Scientist: The target is a B box-type domain-containing protein from Dreissena polymorpha: MEDLLLKCDVHNNKILKMFCQDHSQLCCSDCVLLNHRQCTNLALISDSVKKVSVNRHQLSTKIKTVLTKLNKCKITQEAGIQSVDGSYAEKQQEIREMRKKLNAALDKLENTTLKDLDEIRNALKISLKKDVDNCSRLKDELHC

The starting design is a 66-residue minibinder: DDDEEILFVLLHLLFIFSELIVVLYRMRRRRGSEEIDDLIESSEDVYKILKFLARIKKYKIIQNKQ

Modelled complex:
Amino acid sequence: MEDLLLKCDVHNNKILKMFCQDHSQLCCSDCVLLNHRQCTNLALISDSVKKVSVNRHQLSTKIKTVLTKLNKCKITQEAGIQSVDGSYAEKQQEIREMRKKLNAALDKLENTTLKDLDEIRNALKISLKKDVDNCSRLKDELHC
Amino acid sequence: DDDEEILFVLLHLLFIFSELIVVLYRMRRRRGSEEIDDLIESSEDVYKILKFLARIKKYKIIQNKQ
Repeated sequence: MEDLLLKCDVHNNKILKMFCQDHSQLCCSDCVLLNHRQCTNLALISDSVKKVSVNRHQLSTKIKTVLTKLNKCKITQEAGIQSVDGSYAEKQQEIREMRKKLNAALDKLENTTLKDLDEIRNALKISLKKDVDNCSRLKDELHC
Repeated sequence: DDDEEILFVLLHLLFIFSELIVVLYRMRRRRGSEEIDDLIESSEDVYKILKFLARIKKYKIIQNKQ
């Protein structure tokens, strides 16, 4: 799967090189020539990478919506099962296992995000402490 | 490093959602419903977002190594 990340979904064996800001799409050279001829906000992915921001709250909300809908689907399947044998119970177990996996992955994403935020906070505190120390040193030098 | 850890999580989520979508298509084939169709649409939307983010993160990792 990771090796396929760099390849275009539309044009076989073409490498993604451009980002169309008009459509928020990653493009290969054929995508640009065939599907994005009239787009004006095309840039190299290498130039765009640092500018793309991730709305983790929006992503988390969308994942939670999928989990809610999946749980509703589970309840509907359970209501239909009362007249059906154990093979239907196996499908319910598959859905429950998938829900558990999604919840665990969401918890990990949140923990990774909180760890990143804590690292940023600590880096800022260190920088501010250095600034405070420099101010204190300069103040002391001026009183002498 | 943090970017590689985030990419790993995104790839794991992509795998989970790809399996979920396969299961949902099998359920739709047997007995389709508006509920299953809505769940498929929402799951595919998340999958597309995750794939886009994984691609961006992969490029950030490649760019930082150069």

Where do they meet?

Colleague: The binder's first helix lies against target helices around I63, V66, L70 and L102. Its second runs from target C73 past K69 and K62 to a patch including L5, L6, L16, L26 and I45. Every structure and effect here is a computed prediction, not a measurement.

Scientist: The first round is E35Q/Y59F. Binder E35 touches target K72 and hydrogen-bonds to C73's backbone and T76. Binder Y59 rests on target L6 and I45, hydrogen-bonding to L16's backbone. Is that a predicted gain or loss?

Colleague: Seemingly a gain, so this becomes the parent sequence, the best so far, on which further swaps build. Q35 keeps only a contact with target C73, while F59 nestles against target L6, L16 and I45. That greasy patch may prefer a ring without a hydroxyl, though either swap could be responsible.

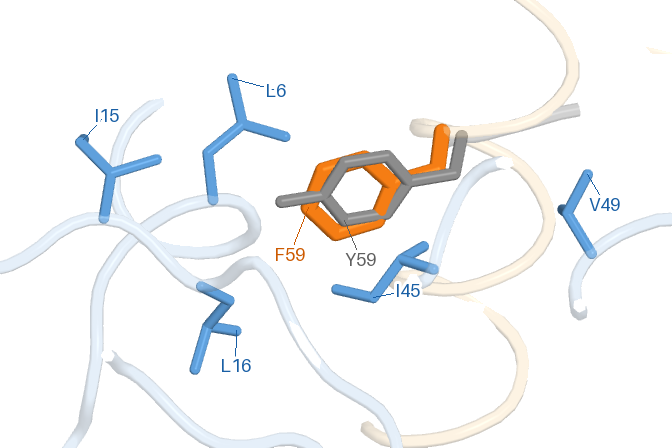
Y59F beside target L6, L16 and I45, with the old side chain gray, the new one orange and target residues blue. In every panel, a dashed line is a polar contact in that particular model; the text counts only contacts that most of the models share.

Scientist: Next is L20F/M27L/K51V/R55S. Binder L20 touches target L70, M27 grazes C73 and Q77, and K51 and R55 form salt bridges with target D9. R55 also lies against target L5, L16 and L26, hydrogen-bonding to the L5 and K7 backbone. Is affinity expected to increase?

Colleague: No, a large decrease is expected, with no reliable pose, so the parent stays. Valine and serine are short and uncharged, and abandoning target D9 is a plausible cause.

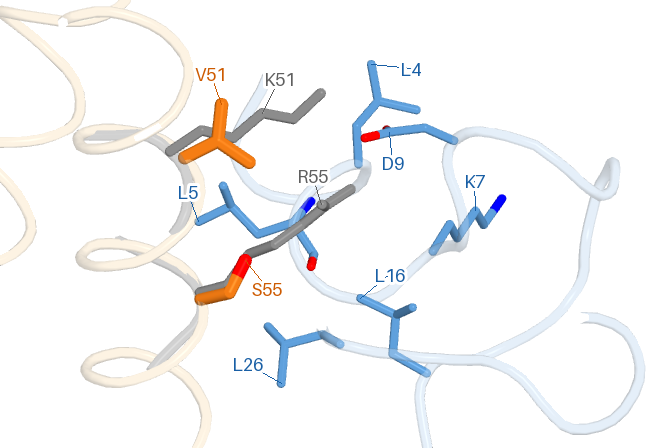
R55S and K51V overlaid on the parent's pose, near target L5, K7 and D9.

Scientist: In L50Q/K60R, binder L50 starts against target L59, and K60 against target V49. Does this strengthen the predicted hold?

Colleague: No, it gets much weaker, and the model cannot place the binder with confidence. Arginine preserves the charge at 60, so I suspect the polar glutamine facing a target leucine.

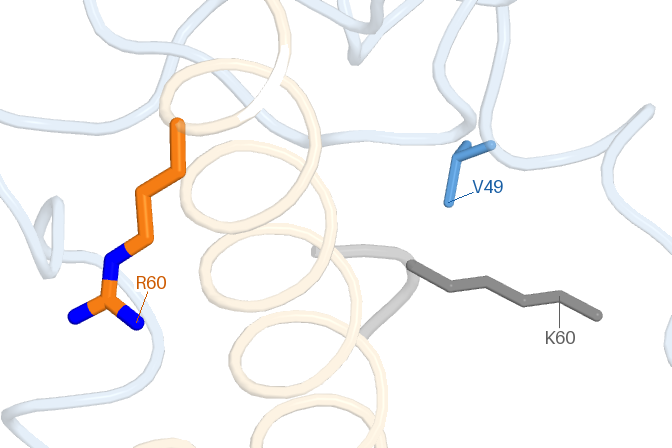
K60R overlaid on the parent's pose, beside target V49.

Scientist: What about L39Y/I56L/K58M/F59L? Binder L39 sits among target V66, K69 and L70, I56 touches V52, and F59 fills its greasy patch. Binder K58 lies along target L5 and L6 and pairs with E2. Is modelled binding better, or not?

Colleague: It's far worse, and no trustworthy complex emerges. Tyrosine may crowd the space at 39 while leucine underfills the one at 59, but their effects can't be separated.

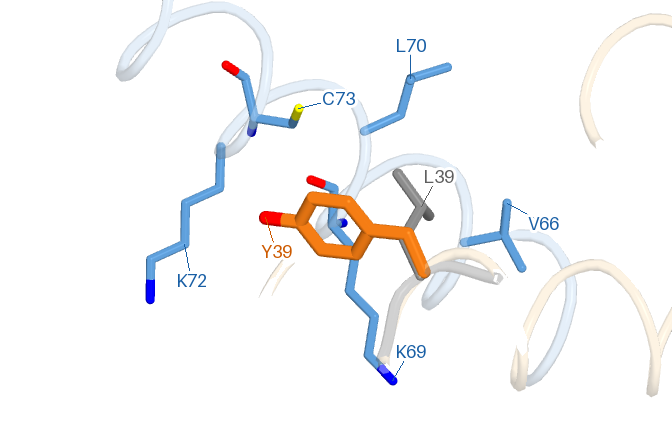
L39Y overlaid on the parent's pose, among target V66, K69 and L70.

Scientist: Take L39V/I49L/L50K/R55Y. Binder L39 meets target V66, K69 and L70, I49 meets K62, L50 meets L59, and R55 pairs with D9. Is predicted binding lower or higher?

Colleague: Much lower, with the placement uncertain. Tyrosine cannot replace arginine's salt bridge, lysine brings charge to a nonpolar contact, and valine shortens the reach at 39. Any of these could matter.

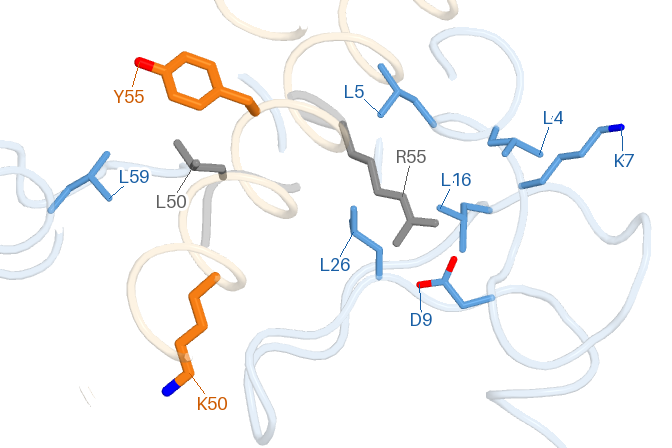
R55Y and L50K overlaid on the parent's pose, near target D9, L26 and L59.

Scientist: F59Q/K60L changes the binder's ring against target L6, L16 and I45, and its lysine against target V49. What is the computed consequence?

Colleague: Binding becomes far weaker in the model, which finds no convincing arrangement. Glutamine is probably a poor partner for those hydrocarbon side chains, although the lost charge at 60 may contribute.

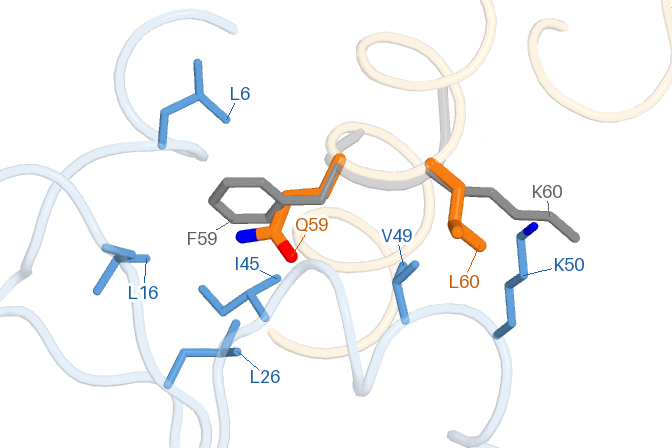
F59Q and K60L overlaid on the parent's pose, near target L6, I45 and V49.

Scientist: Now L11I/V46L/F59Y/K60R. Binder L11 touches target M1, E2 and L5, V46 touches K62, F59 the L6 patch, and K60 V49. Gain or loss, by the predictions?

Colleague: Seemingly a loss, despite some added contacts. I11 keeps the same partners, L46 also reaches target I63, and R60 hydrogen-bonds to the backbone of target V49 and V52. Y59 trades snug contact with target L16 for its former hydrogen bond, and binder K58 slips off target L5. This fits a preference for phenylalanine at 59 without proving it.

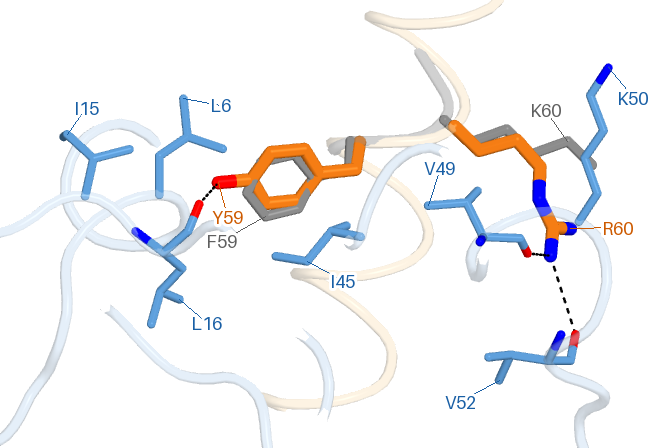
F59Y and K60R beside target L6, L16, I45, V49 and V52.

Scientist: With F15E/S43A, binder F15 only brushes target M1, and S43 only brushes target V66. Is an increase in affinity expected?

Colleague: No, essentially no change is expected, and the parent is retained. E15 has no lasting target partner, and A43 still just grazes V66. Both positions seem peripheral enough to tolerate these swaps.

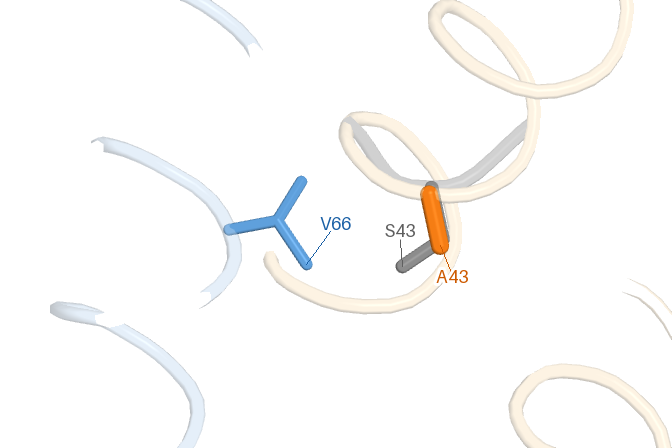
S43A beside target V66.

Scientist: S43M/R55H alters that same binder serine near target V66, plus the arginine that grips target D9 and the nearby backbone. Does the modelled hold strengthen?

Colleague: No, it weakens, and the binder shifts position. M43 settles against target V66, while H55 touches target L26 and hydrogen-bonds to S24's backbone. Neither it nor binder K51 pairs with target D9 now. Histidine, shorter and mostly neutral, probably cannot anchor this region as arginine does.

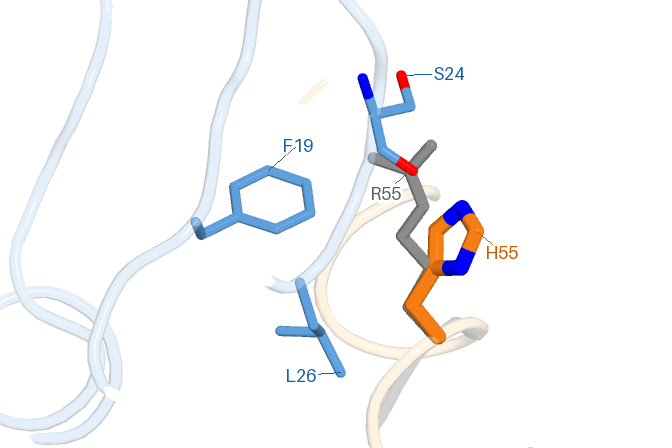
R55H near target F19, S24 and L26, with the parent overlaid on the new pose.

Scientist: Then L14Q/D45N/R55W/K58M. Binder L14 touches target M1, while D45, R55 and K58 form salt bridges with target K62, D9 and E2, respectively. Is predicted binding better?

Colleague: It's much worse, with no dependable pose. Neutralizing those charges removes their ionic pairing, and tryptophan may also be too bulky for arginine's place.

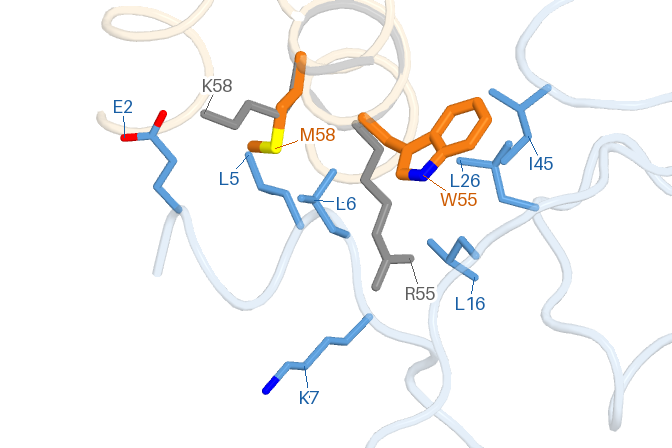
R55W and K58M overlaid on the parent's pose, near target E2, L5, L6 and L26.

Scientist: Consider Q35Y/D38Y/L39Y/F59V. Binder Q35 touches target C73, D38 pairs with K69, L39 sits by V66 and L70, and F59 covers L6, L16 and I45. Is computed binding lower or higher?

Colleague: Far lower, and the docking is unresolved. Clustered tyrosines may overcrowd the face of the target helix, while valine likely leaves a gap where the ring sat.

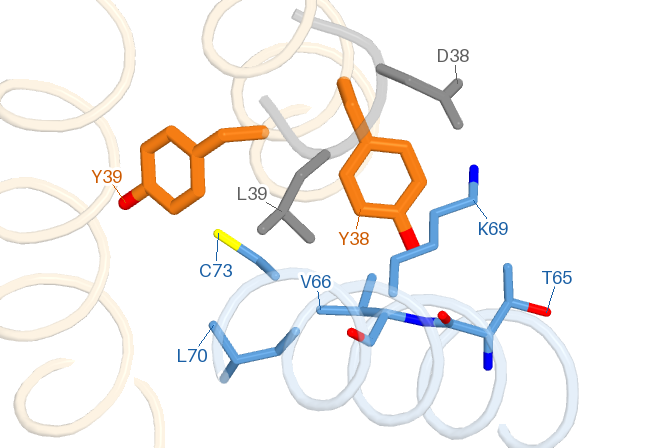
L39Y and D38Y overlaid on the parent's pose, near target V66, K69, L70 and C73.

Scientist: L11G/L39R replaces binder leucines, the first against target M1, E2 and L5, the second against V66, K69 and L70. What follows for predicted binding?

Colleague: It becomes much weaker, without a credible complex. Glycine removes a side chain and tends to loosen helices, and arginine puts positive charge near target K69. Either could be damaging.

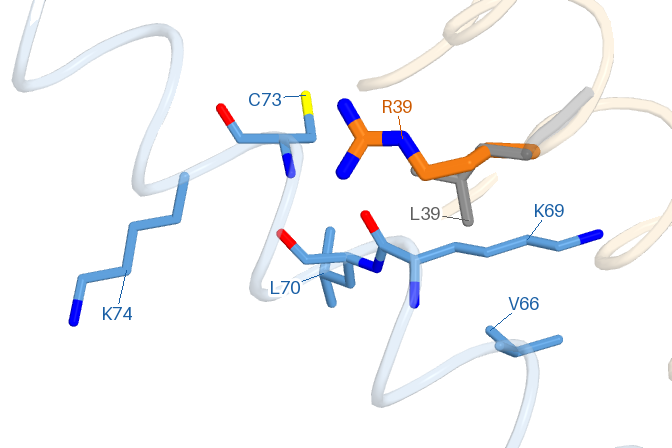
L39R overlaid on the parent's pose, among target V66, K69, L70 and C73.

Scientist: In F15E/Q35L/D38S/F52E, binder F15 starts out grazing target M1, Q35 touching C73, D38 paired with K69, and F52 against F19, L26 and V52. Would you call it a gain or a loss?

Colleague: The prediction is a loss. E15 makes no stable contact, L35 touches target K72 and C73, and S38 hydrogen-bonds to K69. E52 hardly reaches target L26. Since F15E seemed harmless earlier, my main suspect is replacing the ring at 52 with a charge in a hydrophobic site.

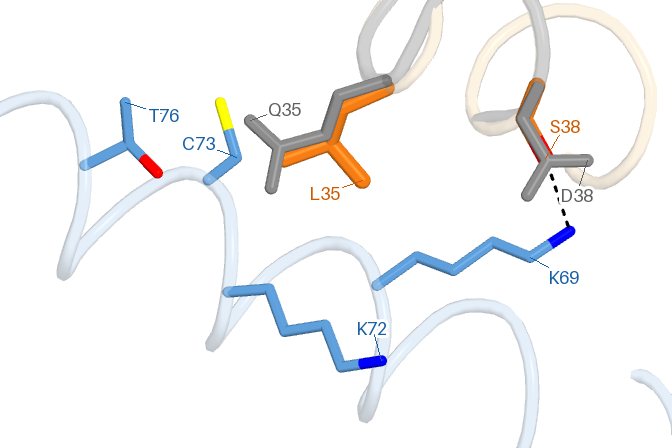
Q35L and D38S beside target K69, K72, C73 and T76.

Scientist: How about Q35H/S42G/A54N/K58I? Binder Q35 touches target C73, S42 hydrogen-bonds to K69, A54 rests on L5, and K58 contacts E2, L5 and L6. Is affinity expected to rise?

Colleague: No, a steep fall is expected, and the binder's position is in doubt. Glycine and asparagine both favor helices less than the residues they replace, so the second helix may suffer. The contacts don't single out a cause.

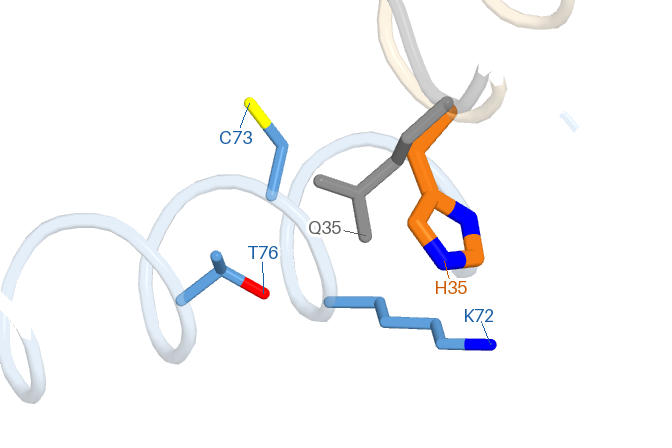
Q35H overlaid on the parent's pose, near target K72, C73 and T76.

Scientist: Next, I6E/L10Y/S42A/K58F. Binder I6 and L10 have no steady partners, S42 hydrogen-bonds to target K69, and K58 lies on L5 and L6 while pairing with E2. Does this strengthen the predicted hold?

Colleague: Yes, it does, and this is the new parent. Binder E6 forms a salt bridge with target R56, and Y10 skims target V54, R56 and L59. A42 rests against target K69, and F58 covers target L5 and L6, giving up E2. Binder K51 and R55 also gain target L4, although a few contacts elsewhere lapse. The new charge pair and a ring on leucines may both help, as may alanine's liking for helices.

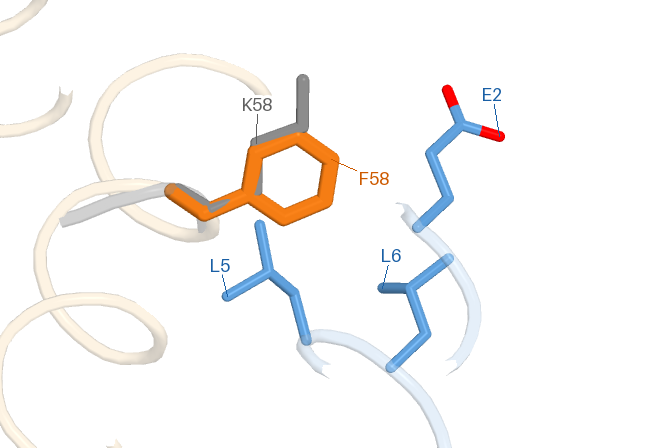
K58F near target E2, L5 and L6, with the previous parent overlaid on the new pose.

Scientist: And D2E/D38S/L53Y/K60R? Binder D2 has no steady partner, D38 pairs with target K69, L53 touches V54, and K60 touches V49. Is modelled binding better, or not?

Colleague: Better, yes, and these swaps are kept. Y53 spans target V54 and L59 and hydrogen-bonds to N55's backbone, while binder Y10 now settles on L59 too. S38 hydrogen-bonds to target K69, R60 stays on V49, and binder E2 sits near the like-charged target D116 and E119. The tyrosine's broader contact is a plausible reason, though untested alone. D38S and K60R also appear in losing rounds, so a loss needn't condemn every swap in it.

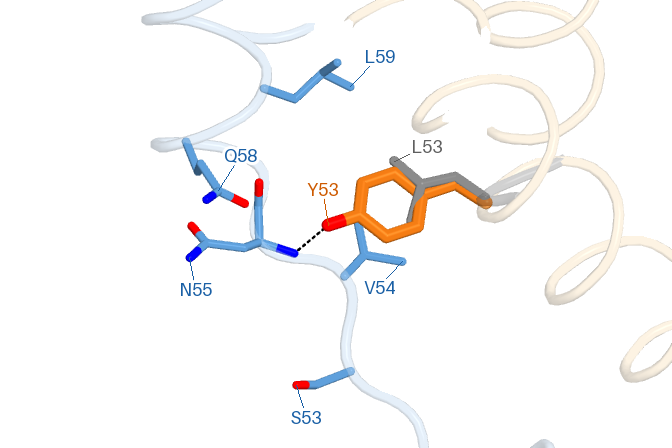
L53Y beside target V54, N55 and L59.

Scientist: Which design comes out best overall?

Colleague: That one, carrying D2E/I6E/L10Y/E35Q/D38S/S42A/L53Y/K58F/Y59F/K60R. It has a confidently modelled interface and is predicted to bind far better than the start: DEDEEELFVYLHLLFIFSELIVVLYRMRRRRGSEQIDSLIEASEDVYKILKFYARIKFFRIIQNKQ

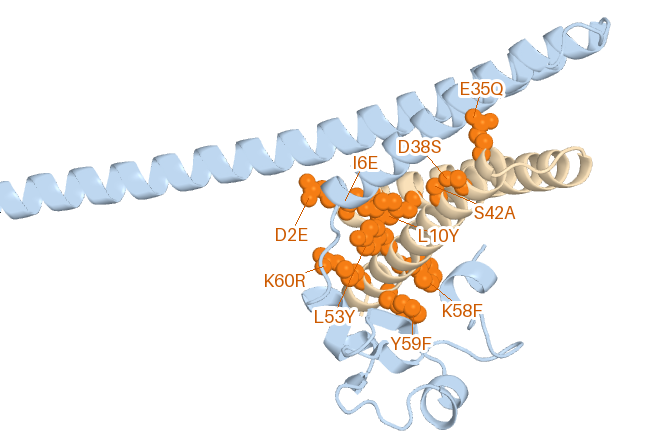
The final complex, with the target pale blue, the binder pale orange and side chains changed from the start as orange spheres.

Scientist: So what does this target want from a binder?

Colleague: The predictions favor hydrophobic coverage with a few well-placed charges, though the swaps come in groups, so individual preferences are inferences. They favor binder phenylalanines at 52, against target F19, L26 and V52, and at 58 and 59, around target L5, L6 and I45. Binder R55, supported by K51, holds target D9 and adds backbone hydrogen bonds. Leucine suits binder 39, by target V66 and L70, and 50, by target L59. Binder F17, never varied, covers target I63, V66 and L102.

The best-scoring combination also has binder tyrosines at 10 and 53 over target L59, and acids at 6 and 45 facing target R56 and K62. The predictions argue against replacing R55 or L39, putting polar side chains at 50 or 52, losing the ring at 59, or introducing glycine into the helices.